Engineer: What holds this starting design against its target? It is a 92-residue minibinder for a DUF1360 domain-containing protein from Bradyrhizobium.

Target: MPPKKRSALIKPAILIELACHTCMGTALGLGFALALTQLDAFGISRLIAHSPDPHITFMIFVGTLTLSFAVGSTLTGFVFTMMEER

Starting design: GPKFSEEDVKELKKLVLKAVKKIMKILLALIRKDIKTQKPVPGPTKEIARILLFLVRQEVELAPEYLGPDEEVEEVAEEITEEIEEIEEALN

Computed backbone of the complex, before any changes:
Amino acid sequence: MPPKKRSALIKPAILIELACHTCMGTALGLGFALALTQLDAFGISRLIAHSPDPHITFMIFVGTLTLSFAVGSTLTGFVFTMMEER
Amino acid sequence: GPKFSEEDVKELKKLVLKAVKKIMKILLALIRKDIKTQKPVPGPTKEIARILLFLVRQEVELAPEYLGPDEEVEEVAEEITEEIEEIEEALN
């Protein structure tokens, strides 16, 4: 008889699913942040270059934007998990 | 049959909220470090900080919609918003 309501077993699988969403969002955020630093149209690369320490500013910008996408994808993943009904 | 119980949903919501709060705190700490490292704060650093704070503020506003509004979610949103406002004041 398969256990259908074992919340302890469901919790690890749910956490893995959320982690997958977070990882995908993190990868997207990293790619987007790197793309923004390559584009002149938004002025991000210029702002970073004119900072007193462009390397630190670049790392903070990319890290912060990447983590912001991780937050957004985690929230989105939560919504998809809650809407998983058949 | 149903996939998740309401207790599982509440536990998952708490875990997600805790993780989101922690990540947002780290984001704000990174922004503060950028400002502190570059005293006095030059114009380009202010602009980068403003852009990053705008993103965090947008995510704070979205969290109650995504997680479902409740007292705990709104308390976290208020806490993070106050921290954002403190950093914005420090940029002046």

Analyst: The structures and binding effects are all computed rather than measured, so they may be mistaken. The binder lays two helices along a largely helical, hydrophobic surface. In its first helix, Leu12, Val16, Val20, Ile23 and Leu27 follow a strip formed by target Phe78, Leu75, Val71, Leu67 and Thr64. In its second, Ile48 and Leu52 share target Phe61, while Tyr66 and Leu67 reach target Leu75. The connecting loop rests on target Pro52.

Engineer: Each change is in the binder, and each mutant is compared with the incumbent, the best design so far. What does p.Glu59Gly do? This second-helix glutamate lies against target Ser68 and Val71.

Analyst: It is predicted to be strongly deleterious, so the starting design stays. The mutant cannot be placed reliably on the target. Glycine removes the side chain and tends to destabilize helices, and either could be responsible.

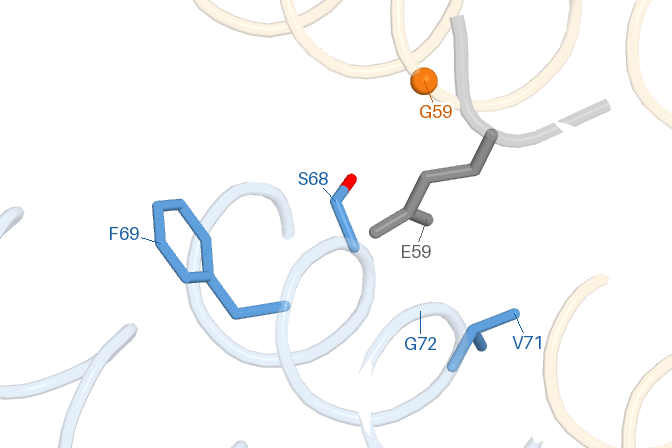
The p.Glu59Gly site near target Ser68 and Val71, with the old side chain in gray, the new residue in orange and target residues in blue. The close-ups each come from a single predicted structure, whose polar contacts are dashed; the text follows the consensus of the predictions, so the two can differ.

Engineer: And p.Ala19Phe? That alanine, in the first helix, makes no consistent target contact.

Analyst: This change is predicted to strengthen binding, and the mutant becomes the incumbent. The ring reaches target Thr22 and Thr74, and binder Glu59 gains a hydrogen bond to the backbone of target Gly72. Phenylalanine probably fills space that a methyl group leaves open.

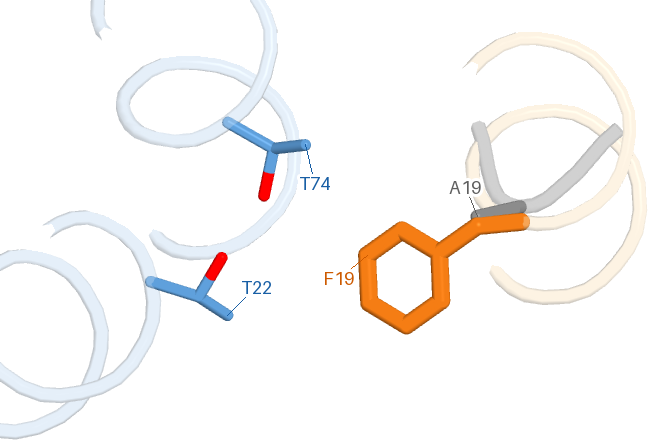
The p.Ala19Phe change beside target Thr22 and Thr74.

Engineer: Farther along that helix, Asp34 hydrogen-bonds to target Thr57 and touches target Ile60. How does p.Asp34Leu fare?

Analyst: It is computed to be favorable and is carried forward. Leucine gives up the hydrogen bond but rests against both residues, and binder Glu11 picks up target Ile10. A nonpolar side chain likely suits the neighboring isoleucine better than a charged one, which is costly to pull out of water.

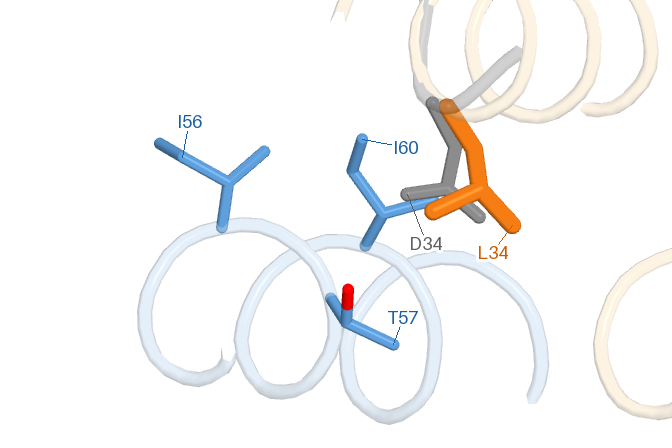
The p.Asp34Leu change with target Ile56, Thr57 and Ile60.

Engineer: What about p.Pro2Ile, in the opening loop, where proline just grazes target Arg86?

Analyst: That mutant is far inferior by the score and is set aside. Isoleucine finds no lasting partner, binder Phe19 loses target Thr22, and binder Leu27 loses target Ser68. Proline's rigidity may help seat the binder, but its own faint contact does not explain so large an effect.

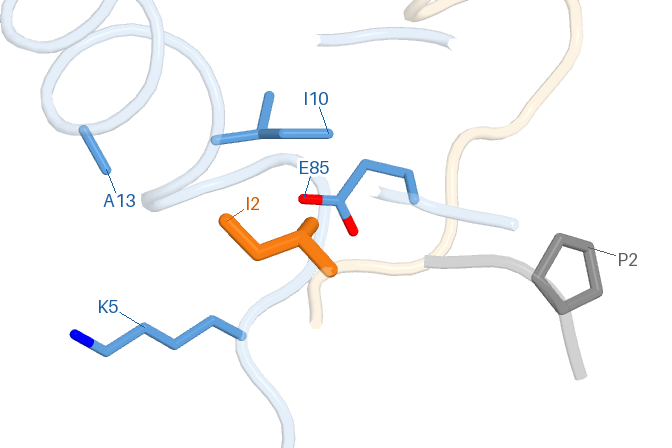
The p.Pro2Ile change, with the old binder overlaid on the new pose, near target Lys5, Ile10 and Glu85.

Engineer: Binder Arg57, in the second helix, has no regular partner on the target. Does p.Arg57Thr matter?

Analyst: It is predicted to be neutral, and the incumbent stands. Threonine has no partner either, consistent with a position outside the interface.

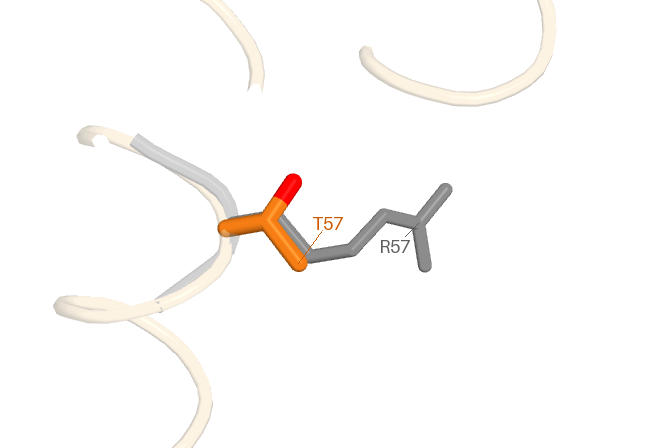
The p.Arg57Thr change, with no target residue near enough to draw.

Engineer: Take p.Asp8Glu + p.Leu27Gln, both in the first helix. Asp8 skims target Leu9 and Ile10, while Leu27 sits against target Thr64, Leu67 and Ser68.

Analyst: The pair is predicted to be beneficial, and both changes enter the incumbent. Binder Gln27 still lies against target Thr64 and Leu67, and it hydrogen-bonds to target Ser68 and the Thr64 backbone. Binder Glu8 only brushes target Leu9, and binder Ile31 loses target Thr64. Satisfying polar groups within a hydrophobic surface is a plausible source of the gain, though neither change appears alone, so the credit cannot be divided.

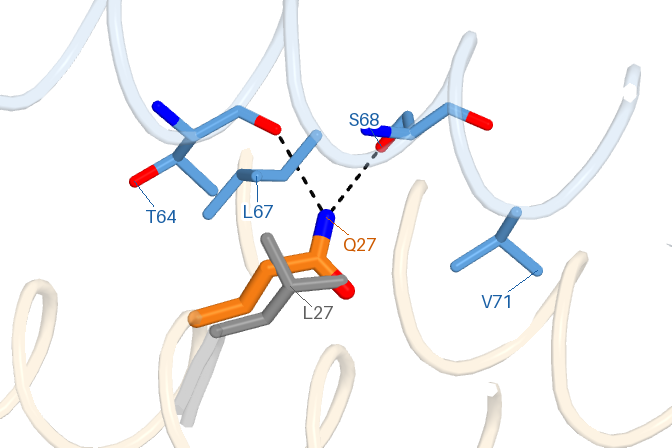
The p.Leu27Gln change among target Thr64, Leu67, Ser68 and Val71.

Engineer: What happens with p.Gln27Phe + p.Ile51Trp? Gln27 makes those hydrogen bonds, and Ile51, in the second helix, lightly touches target Ile44, Leu47 and Phe61.

Analyst: Together they are predicted to weaken binding greatly, and neither is kept. Phe27 contacts target Thr64, Leu67 and Ser68 without hydrogen bonds, and Trp51 meets target Phe61. Binder Ile48 trades target Phe61 for the target's own Ile48, while binder Leu55 loses target Leu65. The missing bonds, crowding by the rings, or both could be at fault.

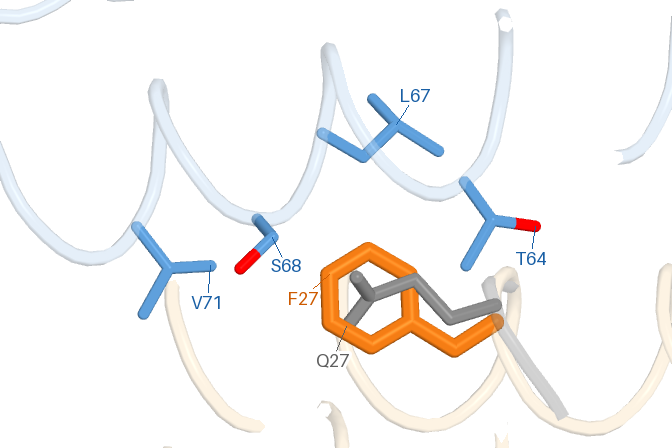
The p.Gln27Phe change facing target Thr64, Leu67 and Ser68.

Engineer: How about p.Leu15Ile + p.Ile23Val, in the first helix? Binder Leu15 hardly reaches the target's Leu15, and binder Ile23 rests on target Leu67 and Val71.

Analyst: The pair is computed to be neutral and is not adopted. Both replacements keep the same contacts, suggesting that these sites tolerate similar aliphatic side chains.

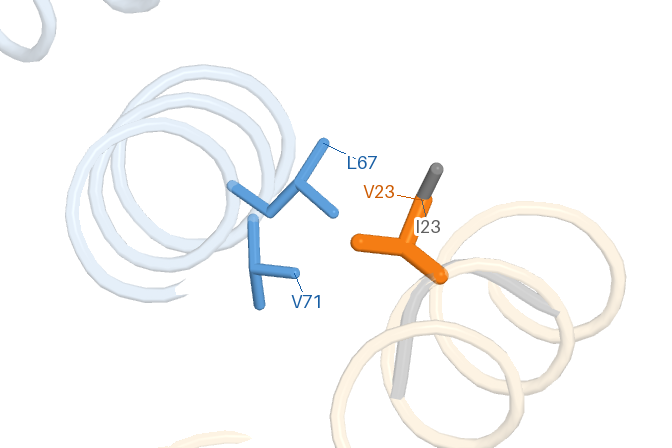
The p.Ile23Val change against target Leu67 and Val71.

Engineer: In the opening loop, Lys3 grazes target Glu85. What follows from reversing its charge with p.Lys3Glu?

Analyst: By the score it is level with the incumbent, which stays. Glutamate makes the same marginal contact. Like charges might repel, but water probably screens them at this fringe of the interface.

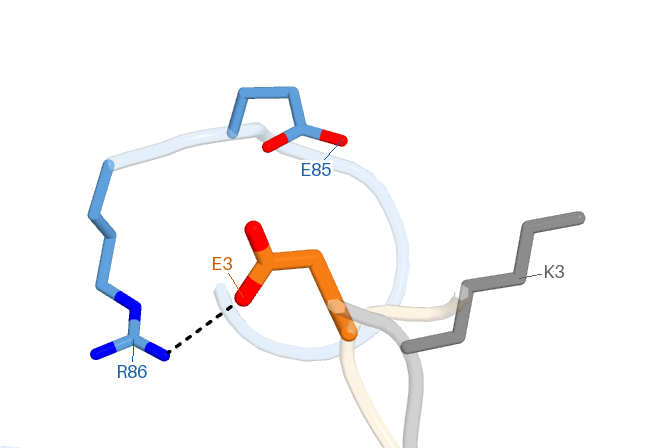
The p.Lys3Glu change near target Glu85 and Arg86.

Engineer: And p.Glu7Arg? That glutamate, early in the first helix, leans on target Leu9.

Analyst: The predicted effect is neutral, so Glu7 remains. Arginine leaves target Leu9 and just brushes target Ser7, which suggests the original contact contributes little.

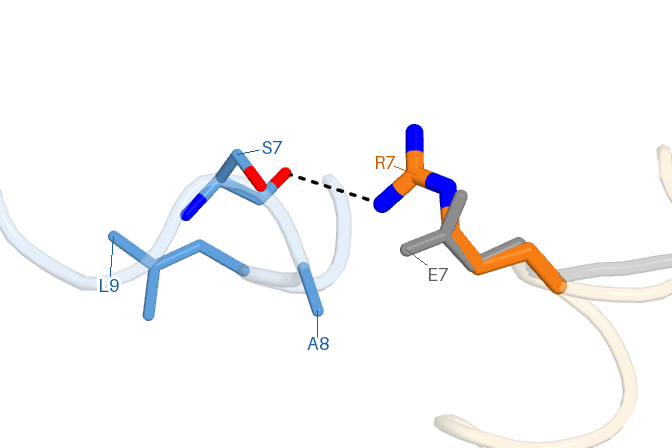
The p.Glu7Arg change alongside target Ser7, Ala8 and Leu9.

Engineer: In the connecting loop, Gln38 touches target Pro52 and hydrogen-bonds to target Thr57. What does p.Gln38Asn do?

Analyst: It is predicted to leave binding about the same, and glutamine is retained. The shorter amide keeps target Pro52 but drops the hydrogen bond, so that bond appears dispensable.

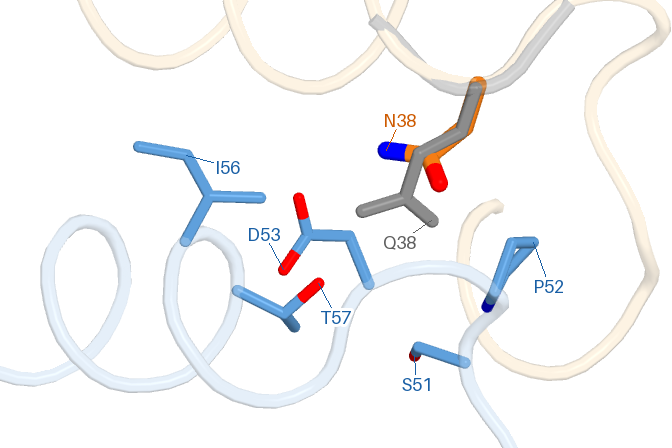
The p.Gln38Asn change near target Pro52, Asp53 and Thr57.

Engineer: Consider p.Gln38Thr + p.Thr45His. It replaces the same glutamine along with Thr45, a second-helix residue in slight contact with target Ser51 and Pro52.

Analyst: This mutant is comparable by the score, leaving the incumbent in place. Thr38 has no persistent contact, while His45 rests on target Pro52 and forms a backbone hydrogen bond with target Ser51. Binder Ile31 and Leu52 gain target Thr64 and Ile60, respectively, as binder Pro42 and Leu55 lose target Pro52 and Leu65. The gains and losses may cancel.

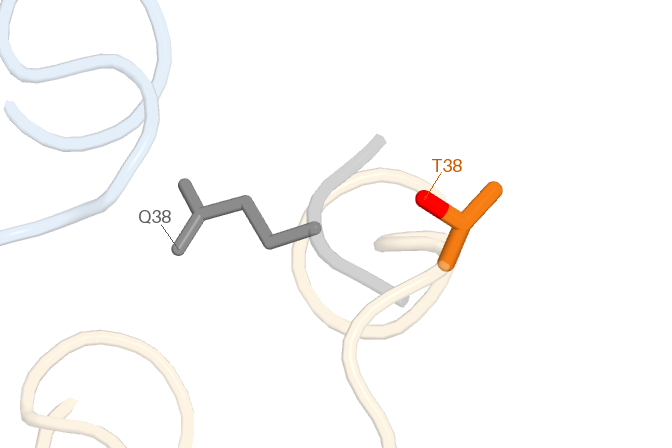
The p.Gln38Thr change, with the old binder overlaid on the new pose and no target residue close enough to draw.

Engineer: Late in the second helix, Tyr66 covers target Leu75, Thr76 and Val79. How does p.Tyr66Phe compare?

Analyst: It is predicted to be neutral, and tyrosine stays. Phenylalanine covers the same residues, so the ring seems to provide the contact with little help from the hydroxyl.

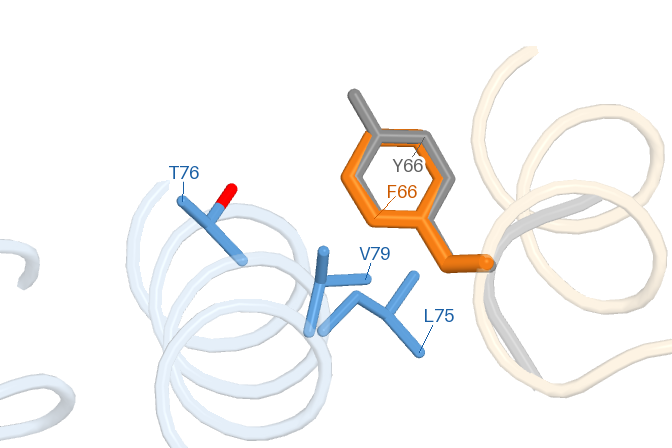
The p.Tyr66Phe change over target Leu75, Thr76 and Val79.

Engineer: What about p.Gln38Tyr, placing a ring where glutamine meets target Pro52 and Thr57?

Analyst: Predicted binding is essentially unchanged, so the incumbent holds. Tyrosine lies against target Pro52 and Asp53, without the bond to target Thr57. This loop position apparently accepts quite different sizes.

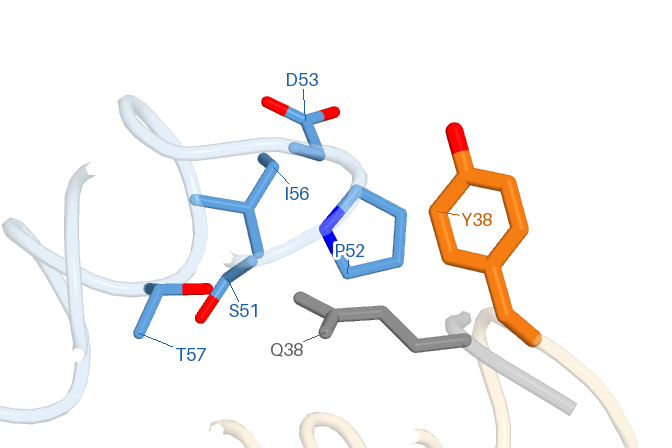
The p.Gln38Tyr change beside target Pro52, Asp53 and Thr57.

Engineer: And p.Thr45Phe, where threonine only skims target Ser51 and Pro52?

Analyst: That is computed to be neutral and is not carried forward. The ring engages both residues more fully, but binder Pro44 loses target Leu47 and His50, and binder Glu47 also loses target Leu47. The added packing may simply be offset by what its neighbors give up.

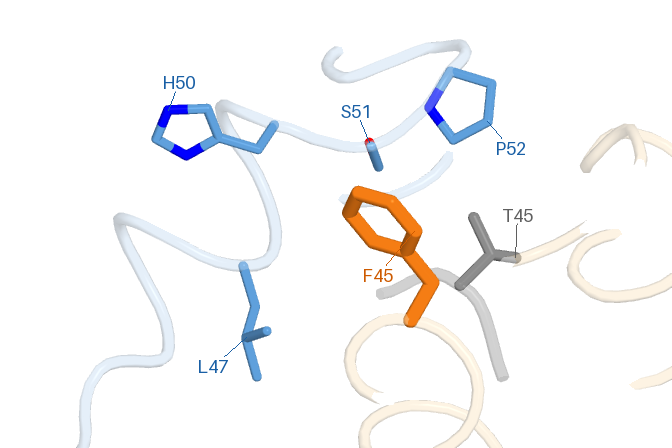
The p.Thr45Phe change with target Leu47, His50, Ser51 and Pro52.

Engineer: Back in the first helix, Val16 sits on target Phe78. What comes of p.Val16Ile?

Analyst: The two are about equal by the score, and valine remains. Isoleucine keeps target Phe78 and also reaches target Leu18. There seems to be room for an extra carbon, with no clear reward.

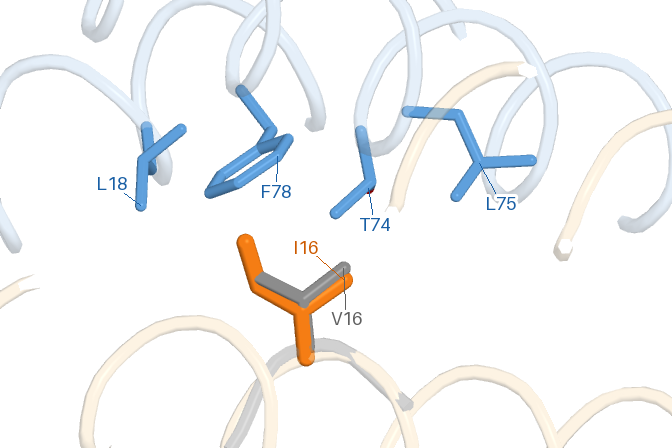
The p.Val16Ile change near target Leu18 and Phe78.

Engineer: How does p.Gln27Tyr fare? The glutamine touches target Leu67 and hydrogen-bonds to target Ser68 and the Thr64 backbone.

Analyst: It is predicted to be deleterious, so Gln27 stays. Tyrosine contacts the same residues but makes neither bond, despite its hydroxyl. Binder Val16 also loses target Phe78, and binder Leu55 loses target Leu65. As a lone change, this supports the idea that the site prefers a flexible amide to a bulky ring.

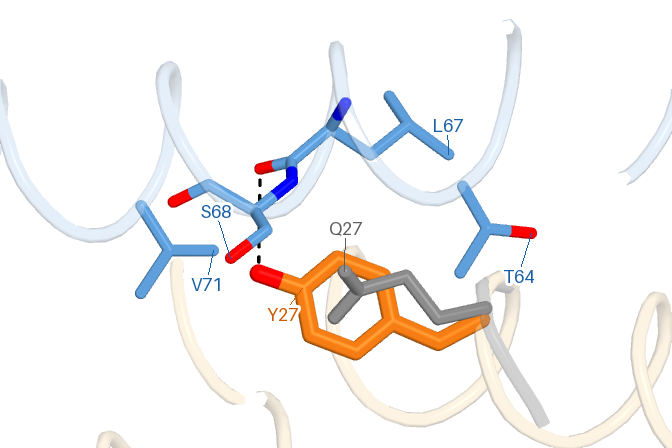
The p.Gln27Tyr change among target Thr64, Leu67 and Ser68.

Engineer: What of p.Val16Phe + p.Ile23Val? Val16 contacts target Phe78, and Ile23 contacts target Leu67 and Val71.

Analyst: The combination is computed to be unfavorable and is dropped. Phe16 reaches target Leu18, Thr74 and Phe78, and Val23 keeps its partners, but binder Leu12 loses target Ile14. The ring may displace nearby packing. It is the likelier cause, since p.Ile23Val also occurs in a neutral pair, but neither change is isolated.

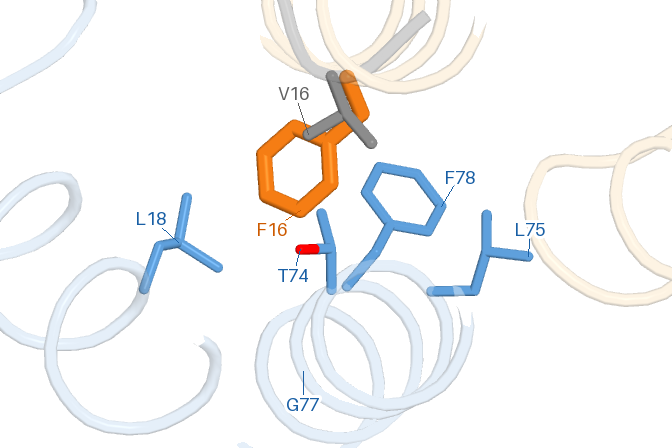
The p.Val16Phe change beside target Leu18, Thr74 and Phe78.

Engineer: And p.Gln38Asn + p.Thr45Val? Gln38 meets target Pro52 and Thr57, while Thr45 brushes target Ser51 and Pro52.

Analyst: The pair is predicted to be neutral, and the incumbent is unchanged. Asn38 keeps only target Pro52, and Val45 settles against target Ser51. Both binder positions again look permissive.

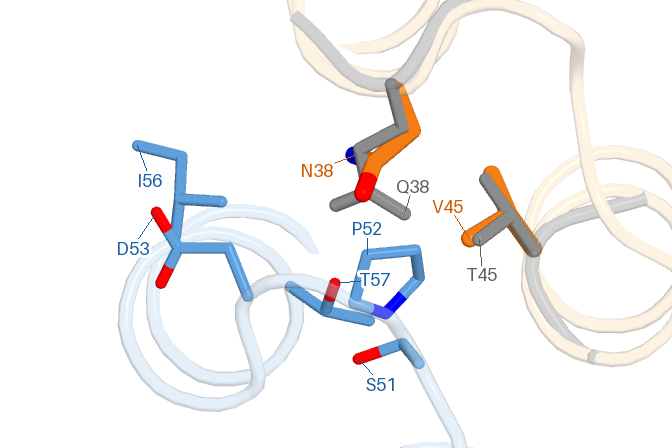
The p.Gln38Asn + p.Thr45Val changes near target Ser51, Pro52 and Thr57.

Engineer: Which design comes out best overall?

Analyst: The one carrying p.Asp8Glu + p.Ala19Phe + p.Leu27Gln + p.Asp34Leu. It is far superior to the starting design by the score, and its interface is predicted with confidence.

Final design: GPKFSEEEVKELKKLVLKFVKKIMKIQLALIRKLIKTQKPVPGPTKEIARILLFLVRQEVELAPEYLGPDEEVEEVAEEITEEIEEIEEALN

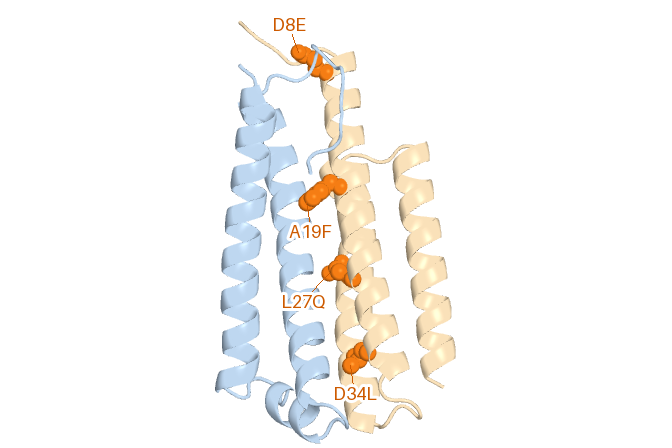
The whole final complex, with the target in pale blue, the binder in pale orange and side chains that differ from the start as orange spheres.

Engineer: So what does this target want from a binder?

Analyst: The predictions favor a long hydrophobic face spread over two helices. Binder Leu12, Val16, Val20 and Ile23 supply aliphatic packing from target Phe78 to target Leu67. Binder Ile48, Leu52 and Leu55 cover the region around target Phe61 and Leu65, and either tyrosine or phenylalanine at binder position 66 covers target Leu75 and Val79.

Within that face, they favor phenylalanine at binder position 19, reaching target Thr22 and Thr74, and leucine over aspartate at 34, beside target Ile60. Glutamine at binder position 27 supplies hydrogen bonds to target Ser68 and the Thr64 backbone, although its advantage over leucine is seen only together with binder Glu8.

They also favor keeping binder Glu59 and Pro2, where glycine and isoleucine, respectively, are very costly. Aromatic rings at binder position 27 are best avoided, and Phe16 and Trp51 are suspect, though each appears only in a pair. The changes tried at binder positions 3, 7, 38, 45 and 57 make little predicted difference. Added bulk looks useful where it fills open space while leaving neighboring contacts intact.